The surface this nanobody covers combines a helix, the face of a few strands and the neighbouring loops of a colicin E3-like ribonuclease domain-containing protein from Carbonactinospora thermoautotrophica. The structures and binding effects described here are model predictions, and experiments might tell a different story.

Target sequence: MVAFGQKGDQARPKRKPKKPQQERVWNCSPGESDVWQDLKPYKRGWKTDGRGNFYQWDYRHNDIEMWEKRGSRLYHVGSVDPENGDLYKGPKHKPMRLPW

Starting nanobody: EVQLVESGGGLVQAGDSLRLSCTASGRISRIYLMAWFRQAPGKEREFVSVIRWKDGSTDYADSVRGRFSISADSAKNTVYLQMNSLKPEDTAVYYCAVRFGFITRSPRDEEYYDHWGQGTQVTVSS

Predicted structure:
């Protein structure tokens, strides 16, 4: 994640090492997200940017999950802010085989 | 095709100001970032500044922070770099670059950008 106007330690400058807290849930539907709407449709509800990355809407958080294709697998890159397009959370899911 | 045309370079004295402009034209899709990089003789091209098109947020290399200011006129697809208190070490060819799309990964890395201008020379004499 890259945060403008901050030093090199991205995202949460005043926060300590990870501890329990409520995860952000966006008030945004896929239809309201210009970021989501600008991505190109792919297969089985996935979208792509045409650059080897693939995206799913995350209905639990109402954000966008970004995956990078490497060979026959997808690697989780992180979560994308549905309003401004920033990658605001890092990876947390294991690699998967292509789901199409 | 996308074209980026820089202008505003020139020869100035230390302490002077210059304003660079870069206008994007052609097959313009959604601009996400516009940035300035520079390359001094015998050195690698280095990041100078970037602006996020949607919300106007900015970042700067430490060597120019407080002296340079990036801004945009989205109606004209134009980005500006106001360079104040210029120093001889600011001498370089300044390049404009654009990234389309919305997702930011490495905005300081020149490989992140999709299109580049041909550059404008800035020379700062003592």

Numbering runs sequentially along each chain, without an antibody scheme. Every substitution is in the binder, and each mutant is built on and compared with the parent, the best design so far.

At the start, binder R30 in CDR1 pairs with target D38, and R52 in CDR2 with target D86. From CDR3, F102 lies on the target helix, I103 sits against the strands, and R105 and D114 form salt bridges with target E68 and R51, respectively.

R52→N/S57→I/F100→W/I103→S ranks far worse. In the parent, binder R52 and S57 touch target F4, F100 grazes target R51, and I103 covers target Y55, M66 and V80. The mutant cannot be placed reliably, but asparagine gives up the charge facing target D86, and serine offers little to a hydrophobic patch. Either could be costly.

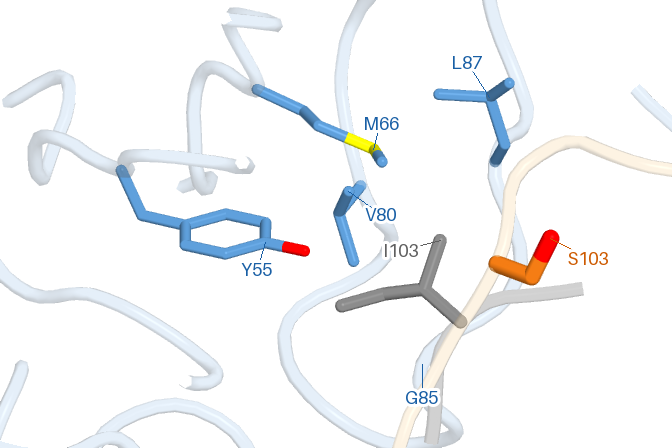
I103→S overlaid on the parent's pose near target Y55, M66 and V80, with the old side chain gray, the new one orange and target residues blue. The close-ups each come from a single predicted structure, whose polar contacts are dashed; only those that persist from model to model count as bonds in the text.

R30→I/S57→M/F102→Y/S106→P underperforms in silico. Isoleucine cannot keep binder R30's salt bridge to target D38, and proline restricts CDR3 at a position that had no stable contact. The binding mode is uncertain, so the effects of methionine near target F4 and tyrosine near the helix cannot be read.

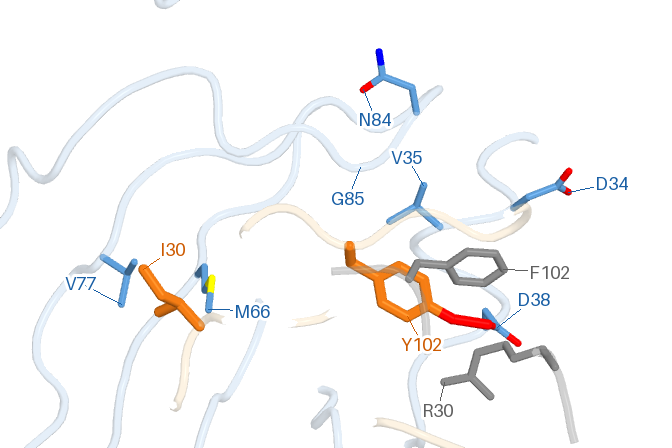
F102→Y and R30→I with target D34, V35 and D38.

With R99→L/F100→D/F102→Y, all in CDR3, predicted binding is improved, and this mutant becomes the parent. Binder R99 had pressed a positive charge against target R51, which leucine only brushes, and D100 now makes a backbone hydrogen bond with that arginine. Y102 extends the ring's contact from target V35 and D38 to D34. Binder K54 also gains a salt bridge to target D34, while S57 leaves target F4. Relief of repulsion is a plausible contributor, though the three substitutions share the credit.

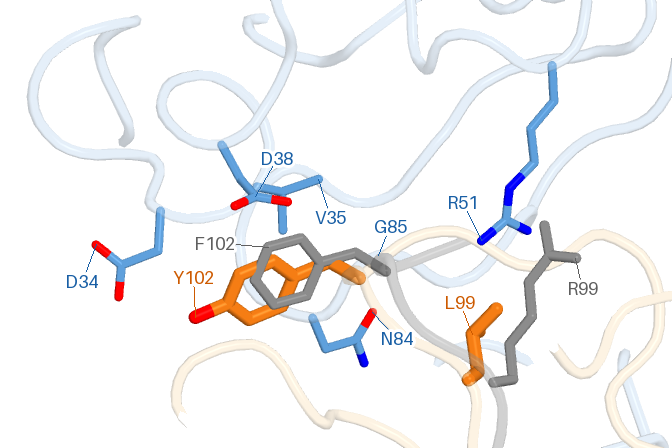
F102→Y and R99→L with target D34, V35, D38 and R51.

R30→S/Y32→F/R52→M/P107→L underperforms by a wide margin and yields no dependable complex. The arginines that paired with target D38 and D86 are gone, as is the hydroxyl of binder Y32, which hydrogen-bonded to the backbone of target N84. Leucine might still meet target F4 as proline did, but the loss of polar partners probably matters more.

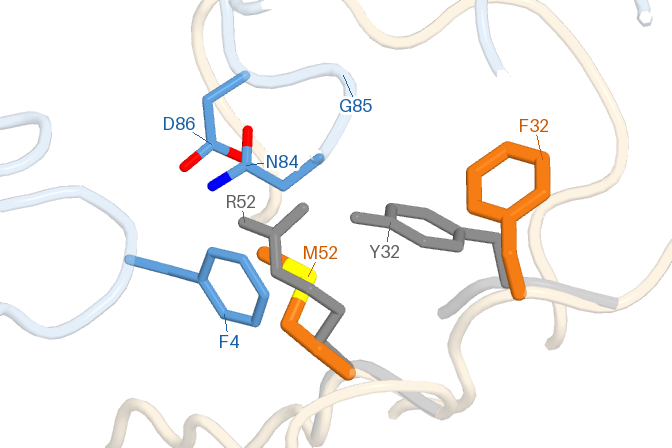
R52→M and Y32→F overlaid on the parent's pose near target N84, G85 and D86.

I103→V ranks worse. The parent's isoleucine reaches target V35, L39, Y55 and V80, between helix and strands. Valine is one carbon shorter and may fill that space less well, although its placement is too uncertain to show this.

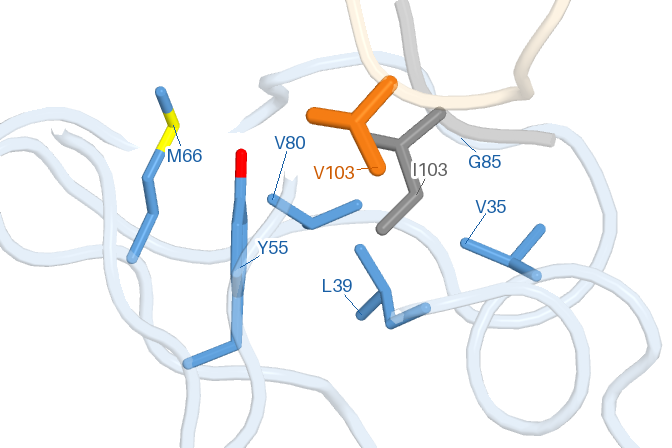
I103→V with target V35, L39, Y55 and V80.

Predicted binding is sharply reduced by V50→L/R52→I/D100→N/R105→K, and no trustworthy pose emerges. Binder V50 touched target F4, and D100 bonded to target R51. R105 lay along target M66, V77 and L87 while bonding to N53 and pairing with E68, and lysine keeps its charge but not its broad hydrogen-bonding head. Those three changes are fairly conservative, leaving the loss of binder R52 opposite target D86 as the likeliest cause.

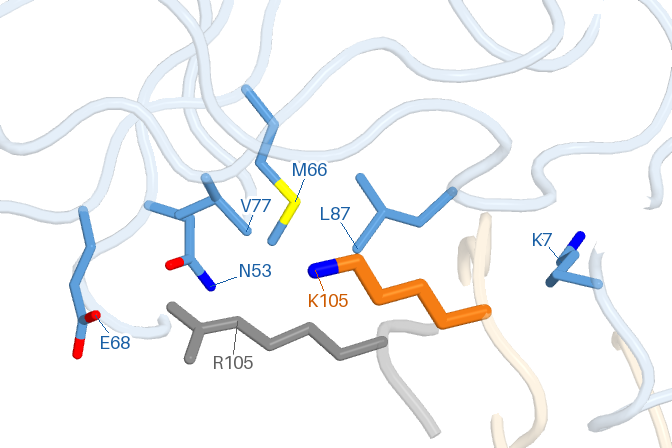
R105→K overlaid on the parent's pose near target N53, M66, E68 and V77.

L33→I/R52→L/Y102→F/P107→A falls far below the parent in silico. It reshapes binder positions 33 and 107 against target F4, takes the hydroxyl from the ring on the helix, and again removes the arginine facing target D86. Without a credible complex, these effects cannot be separated.

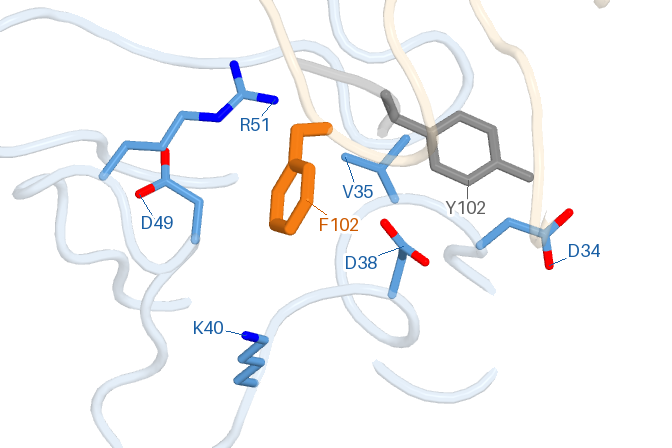
Y102→F overlaid on the parent's pose near target D34, V35 and D38.

P107→K outperforms the parent by a wide margin in silico and is carried forward. The CDR3 proline rested against target F4, whereas lysine forms a salt bridge with target D86, joining binder R52 on that carboxylate. The pose shifts: binder I103 gains target M66, while Y32 leaves target N84 and L33 leaves target F4. The added charge pair and the new seating appear to be worth more than those contacts.

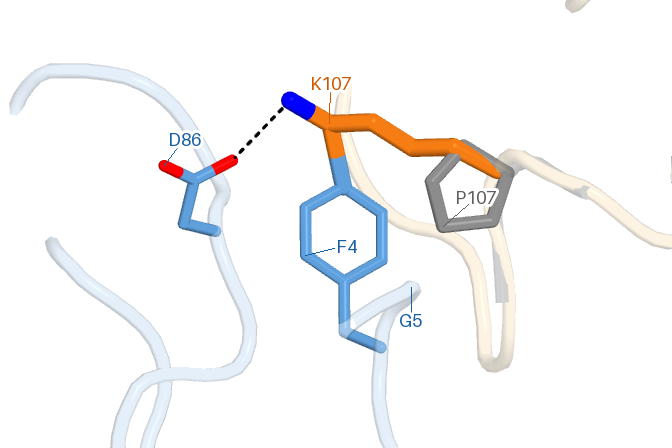
P107→K with target F4 and D86.

R52→S/L99→Y/D114→S ranks much worse. Neither serine keeps a stable contact, so the salt bridges from these positions to target D86 and R51 vanish, and tyrosine merely skims R51 as leucine did. The binder moves and its Y112 picks up target R51, but K54, D100 and I103 lose their links to target D34, R51 and M66, respectively. The new contact seems poor compensation.

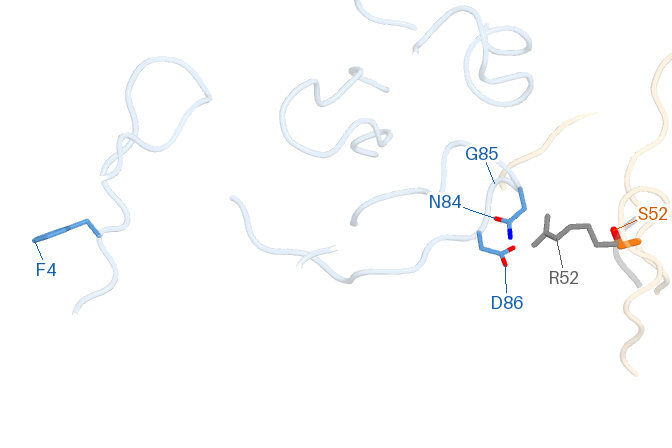
R52→S with target N84, G85 and D86.

For R52→Y/K107→P/Y112→R, predicted binding is greatly reduced, and the complex is poorly defined. Binder Y112 had no lasting contact to lose. The other two substitutions strip away both positive partners of target D86, which probably explains the drop.

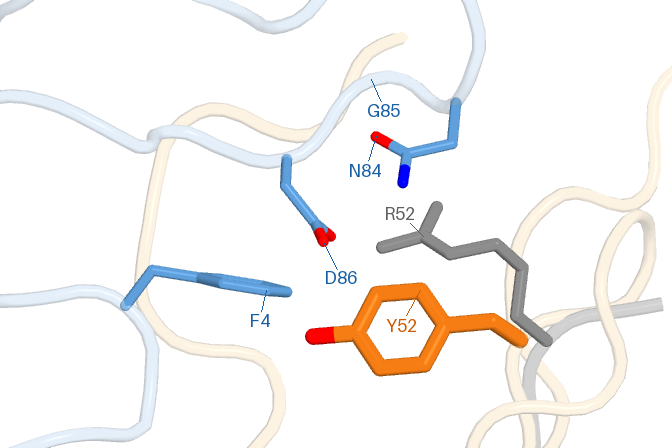
R52→Y overlaid on the parent's pose near target N84, G85 and D86.

I103→V, now in the K107 parent, ranks far worse. This time the pose is readable: valine keeps target Y55, M66 and V80 but no longer reaches V35 and L39. In this setting, isoleucine's extra carbon seems to tie the strand patch to the helix side.

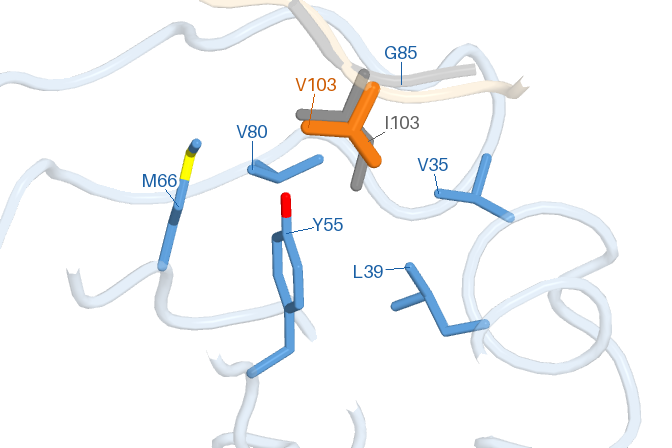
I103→V with target V35, L39, Y55, M66 and V80.

D100→F/T104→S/K107→D underperforms heavily in silico. Phenylalanine retains the backbone hydrogen bond to target R51, and serine stays at the fringe near target G85 and L87. Aspartate, however, cannot pair with target D86 and makes no persistent contact. As the pose shifts, binder R52 slips off target N84 and K54 loses target D34. The charge reversal is the natural suspect.

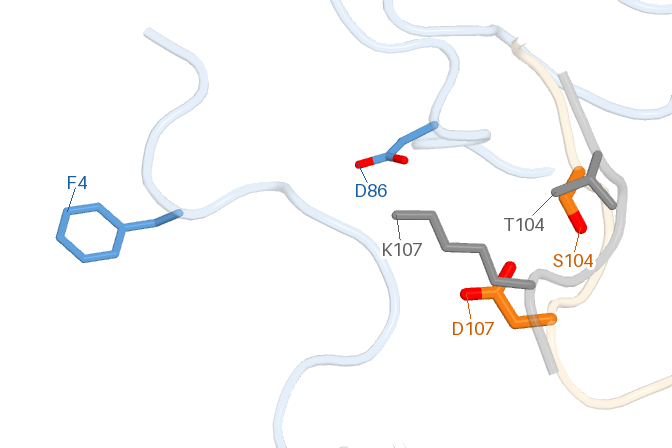
T104→S and K107→D with target F4 and D86.

Y32→H/W53→R/I103→V/T104→V ranks better and becomes the parent. Binder positions 32 and 53 make no regular contact before or after, V104 only grazes target G85 and L87, and V103 again gives up target V35 and L39. The visible gain is at binder R52, which settles against target G85 and D86 and adds a hydrogen bond to the G85 backbone. Since I103→V alone was unfavorable twice, its companions presumably offset it or change the fit, but the contacts do not reveal which is responsible.

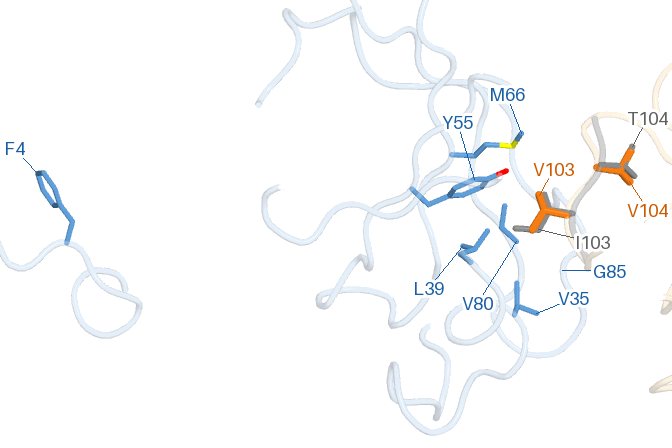
I103→V and T104→V with target Y55, M66, V80 and G85.

R52→E reduces predicted binding drastically. The arginine bonded to the backbone of target N84 and G85 and paired with D86, whereas glutamate puts negative charge beside that aspartate. Binder K107 loses target D86 too, D55 loses target N84, and R105 comes off target M66. New contacts, including backbone bonds from binder V104 to target G85 and L87, do not make up for this. The single substitution supports R52 as an anchor, consistent with every earlier mutant that replaced it.

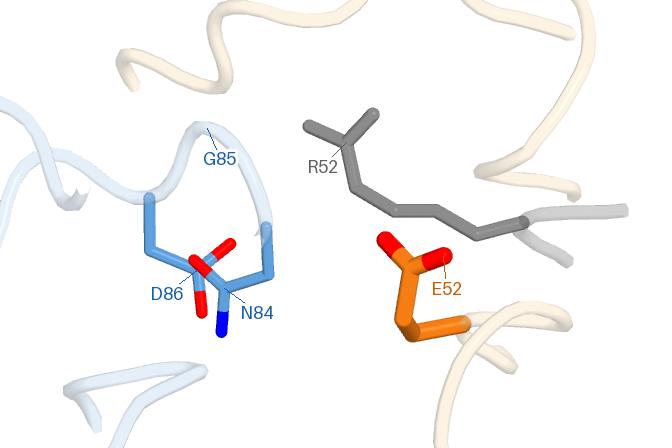
R52→E with target N84, G85 and D86.

R30→Y/D55→S/Y102→N ranks well below the parent, a large loss. Binder position 30 gives up its salt bridge to target D38, and position 55 trades a hydrogen bond to target N84 for a glancing contact with D34. N102 bonds to the backbone of target D38 and touches L39, but no longer covers D34 and V35. In the shifted pose, binder R52 loosens against target G85 and D86, suggesting that the helix contacts help seat it.

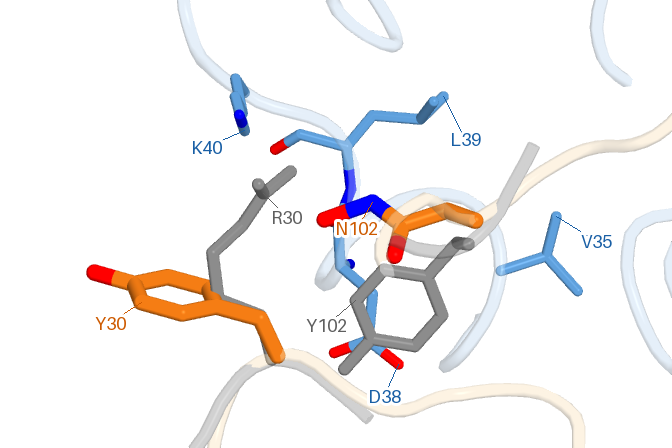
Y102→N and R30→Y, with the parent overlaid on the new pose near target V35, D38 and L39.

Predicted binding is severely reduced with R53→W/V103→F/V104→S/R105→W, which has no well-defined pose. Binder positions 53 and 104 made little or no contact. Phenylalanine may be too bulky where valine met target Y55, M66 and V80, and tryptophan cannot replace binder R105's salt bridge to target E68, even though it removes a positive charge near target R70.

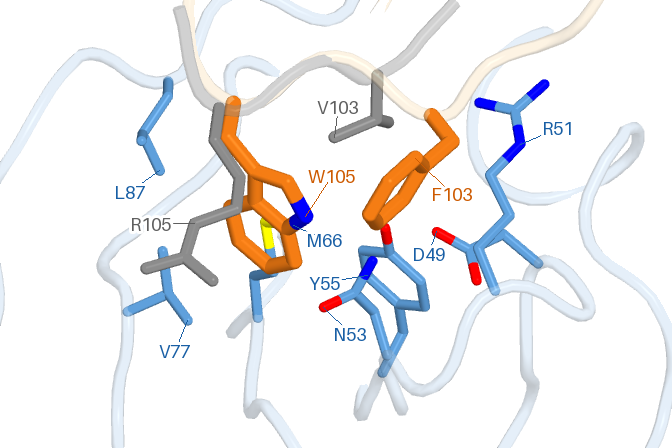
R105→W and V103→F overlaid on the parent's pose near target Y55, M66 and V77.

G101→P/R105→P/K107→G underperforms badly in silico and cannot be positioned with confidence. Binder G101 only brushed target D38, but the other two residues supplied CDR3's salt bridges to target E68 and D86. Two prolines may also distort the loop.

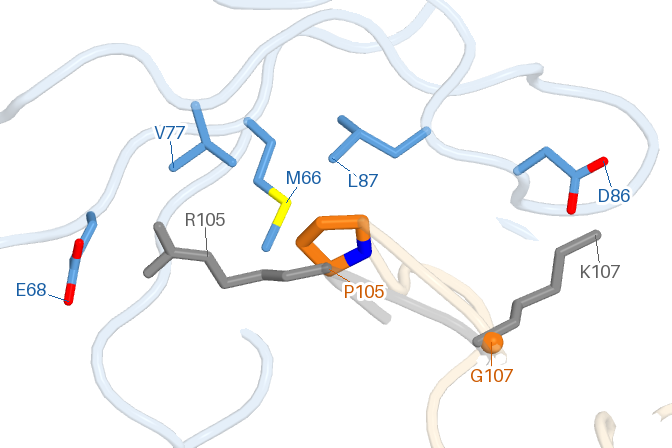
R105→P and K107→G overlaid on the parent's pose near target M66, E68 and D86.

The best design overall therefore carries Y32→H/W53→R/R99→L/F100→D/F102→Y/I103→V/T104→V/P107→K. It ranks far better than the start and has a confidently predicted interface.

Final nanobody: EVQLVESGGGLVQAGDSLRLSCTASGRISRIHLMAWFRQAPGKEREFVSVIRRKDGSTDYADSVRGRFSISADSAKNTVYLQMNSLKPEDTAVYYCAVLDGYVVRSKRDEEYYDHWGQGTQVTVSS

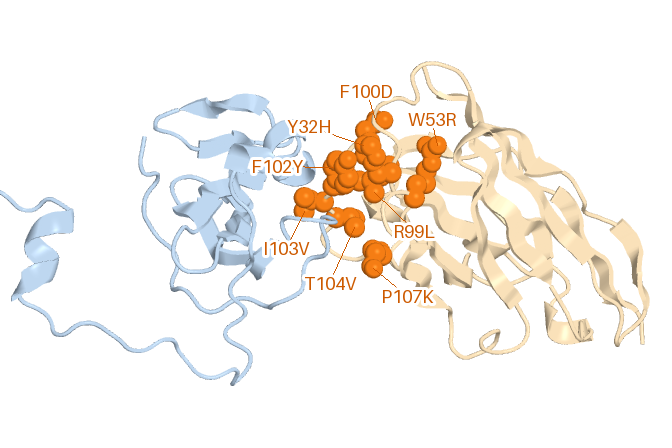
The final complex, with the target pale blue, the binder pale orange and side chains that differ from the start as orange spheres.

The predictions favor a binder that meets this target's acidic residues with long, positive side chains. The clearest cases are R52, which also bonds to the backbone of the target loop, and K107, both facing target D86. Binder R30, K54 and R105 pair with target D38, D34 and E68, respectively, and D55 bonds to target N84, though none was tested alone. Near target R51 the preference appears reversed, with a neutral residue at binder position 99 and aspartate at 114.

Between these charges, the models favor an aromatic ring at binder position 102 on the helix and a branched aliphatic residue at 103 against target Y55, M66 and V80. Isoleucine beats valine there when nothing else changes. The things to avoid are replacing binder R52, putting acid opposite target D86, and trading established salt bridges for neutral side chains.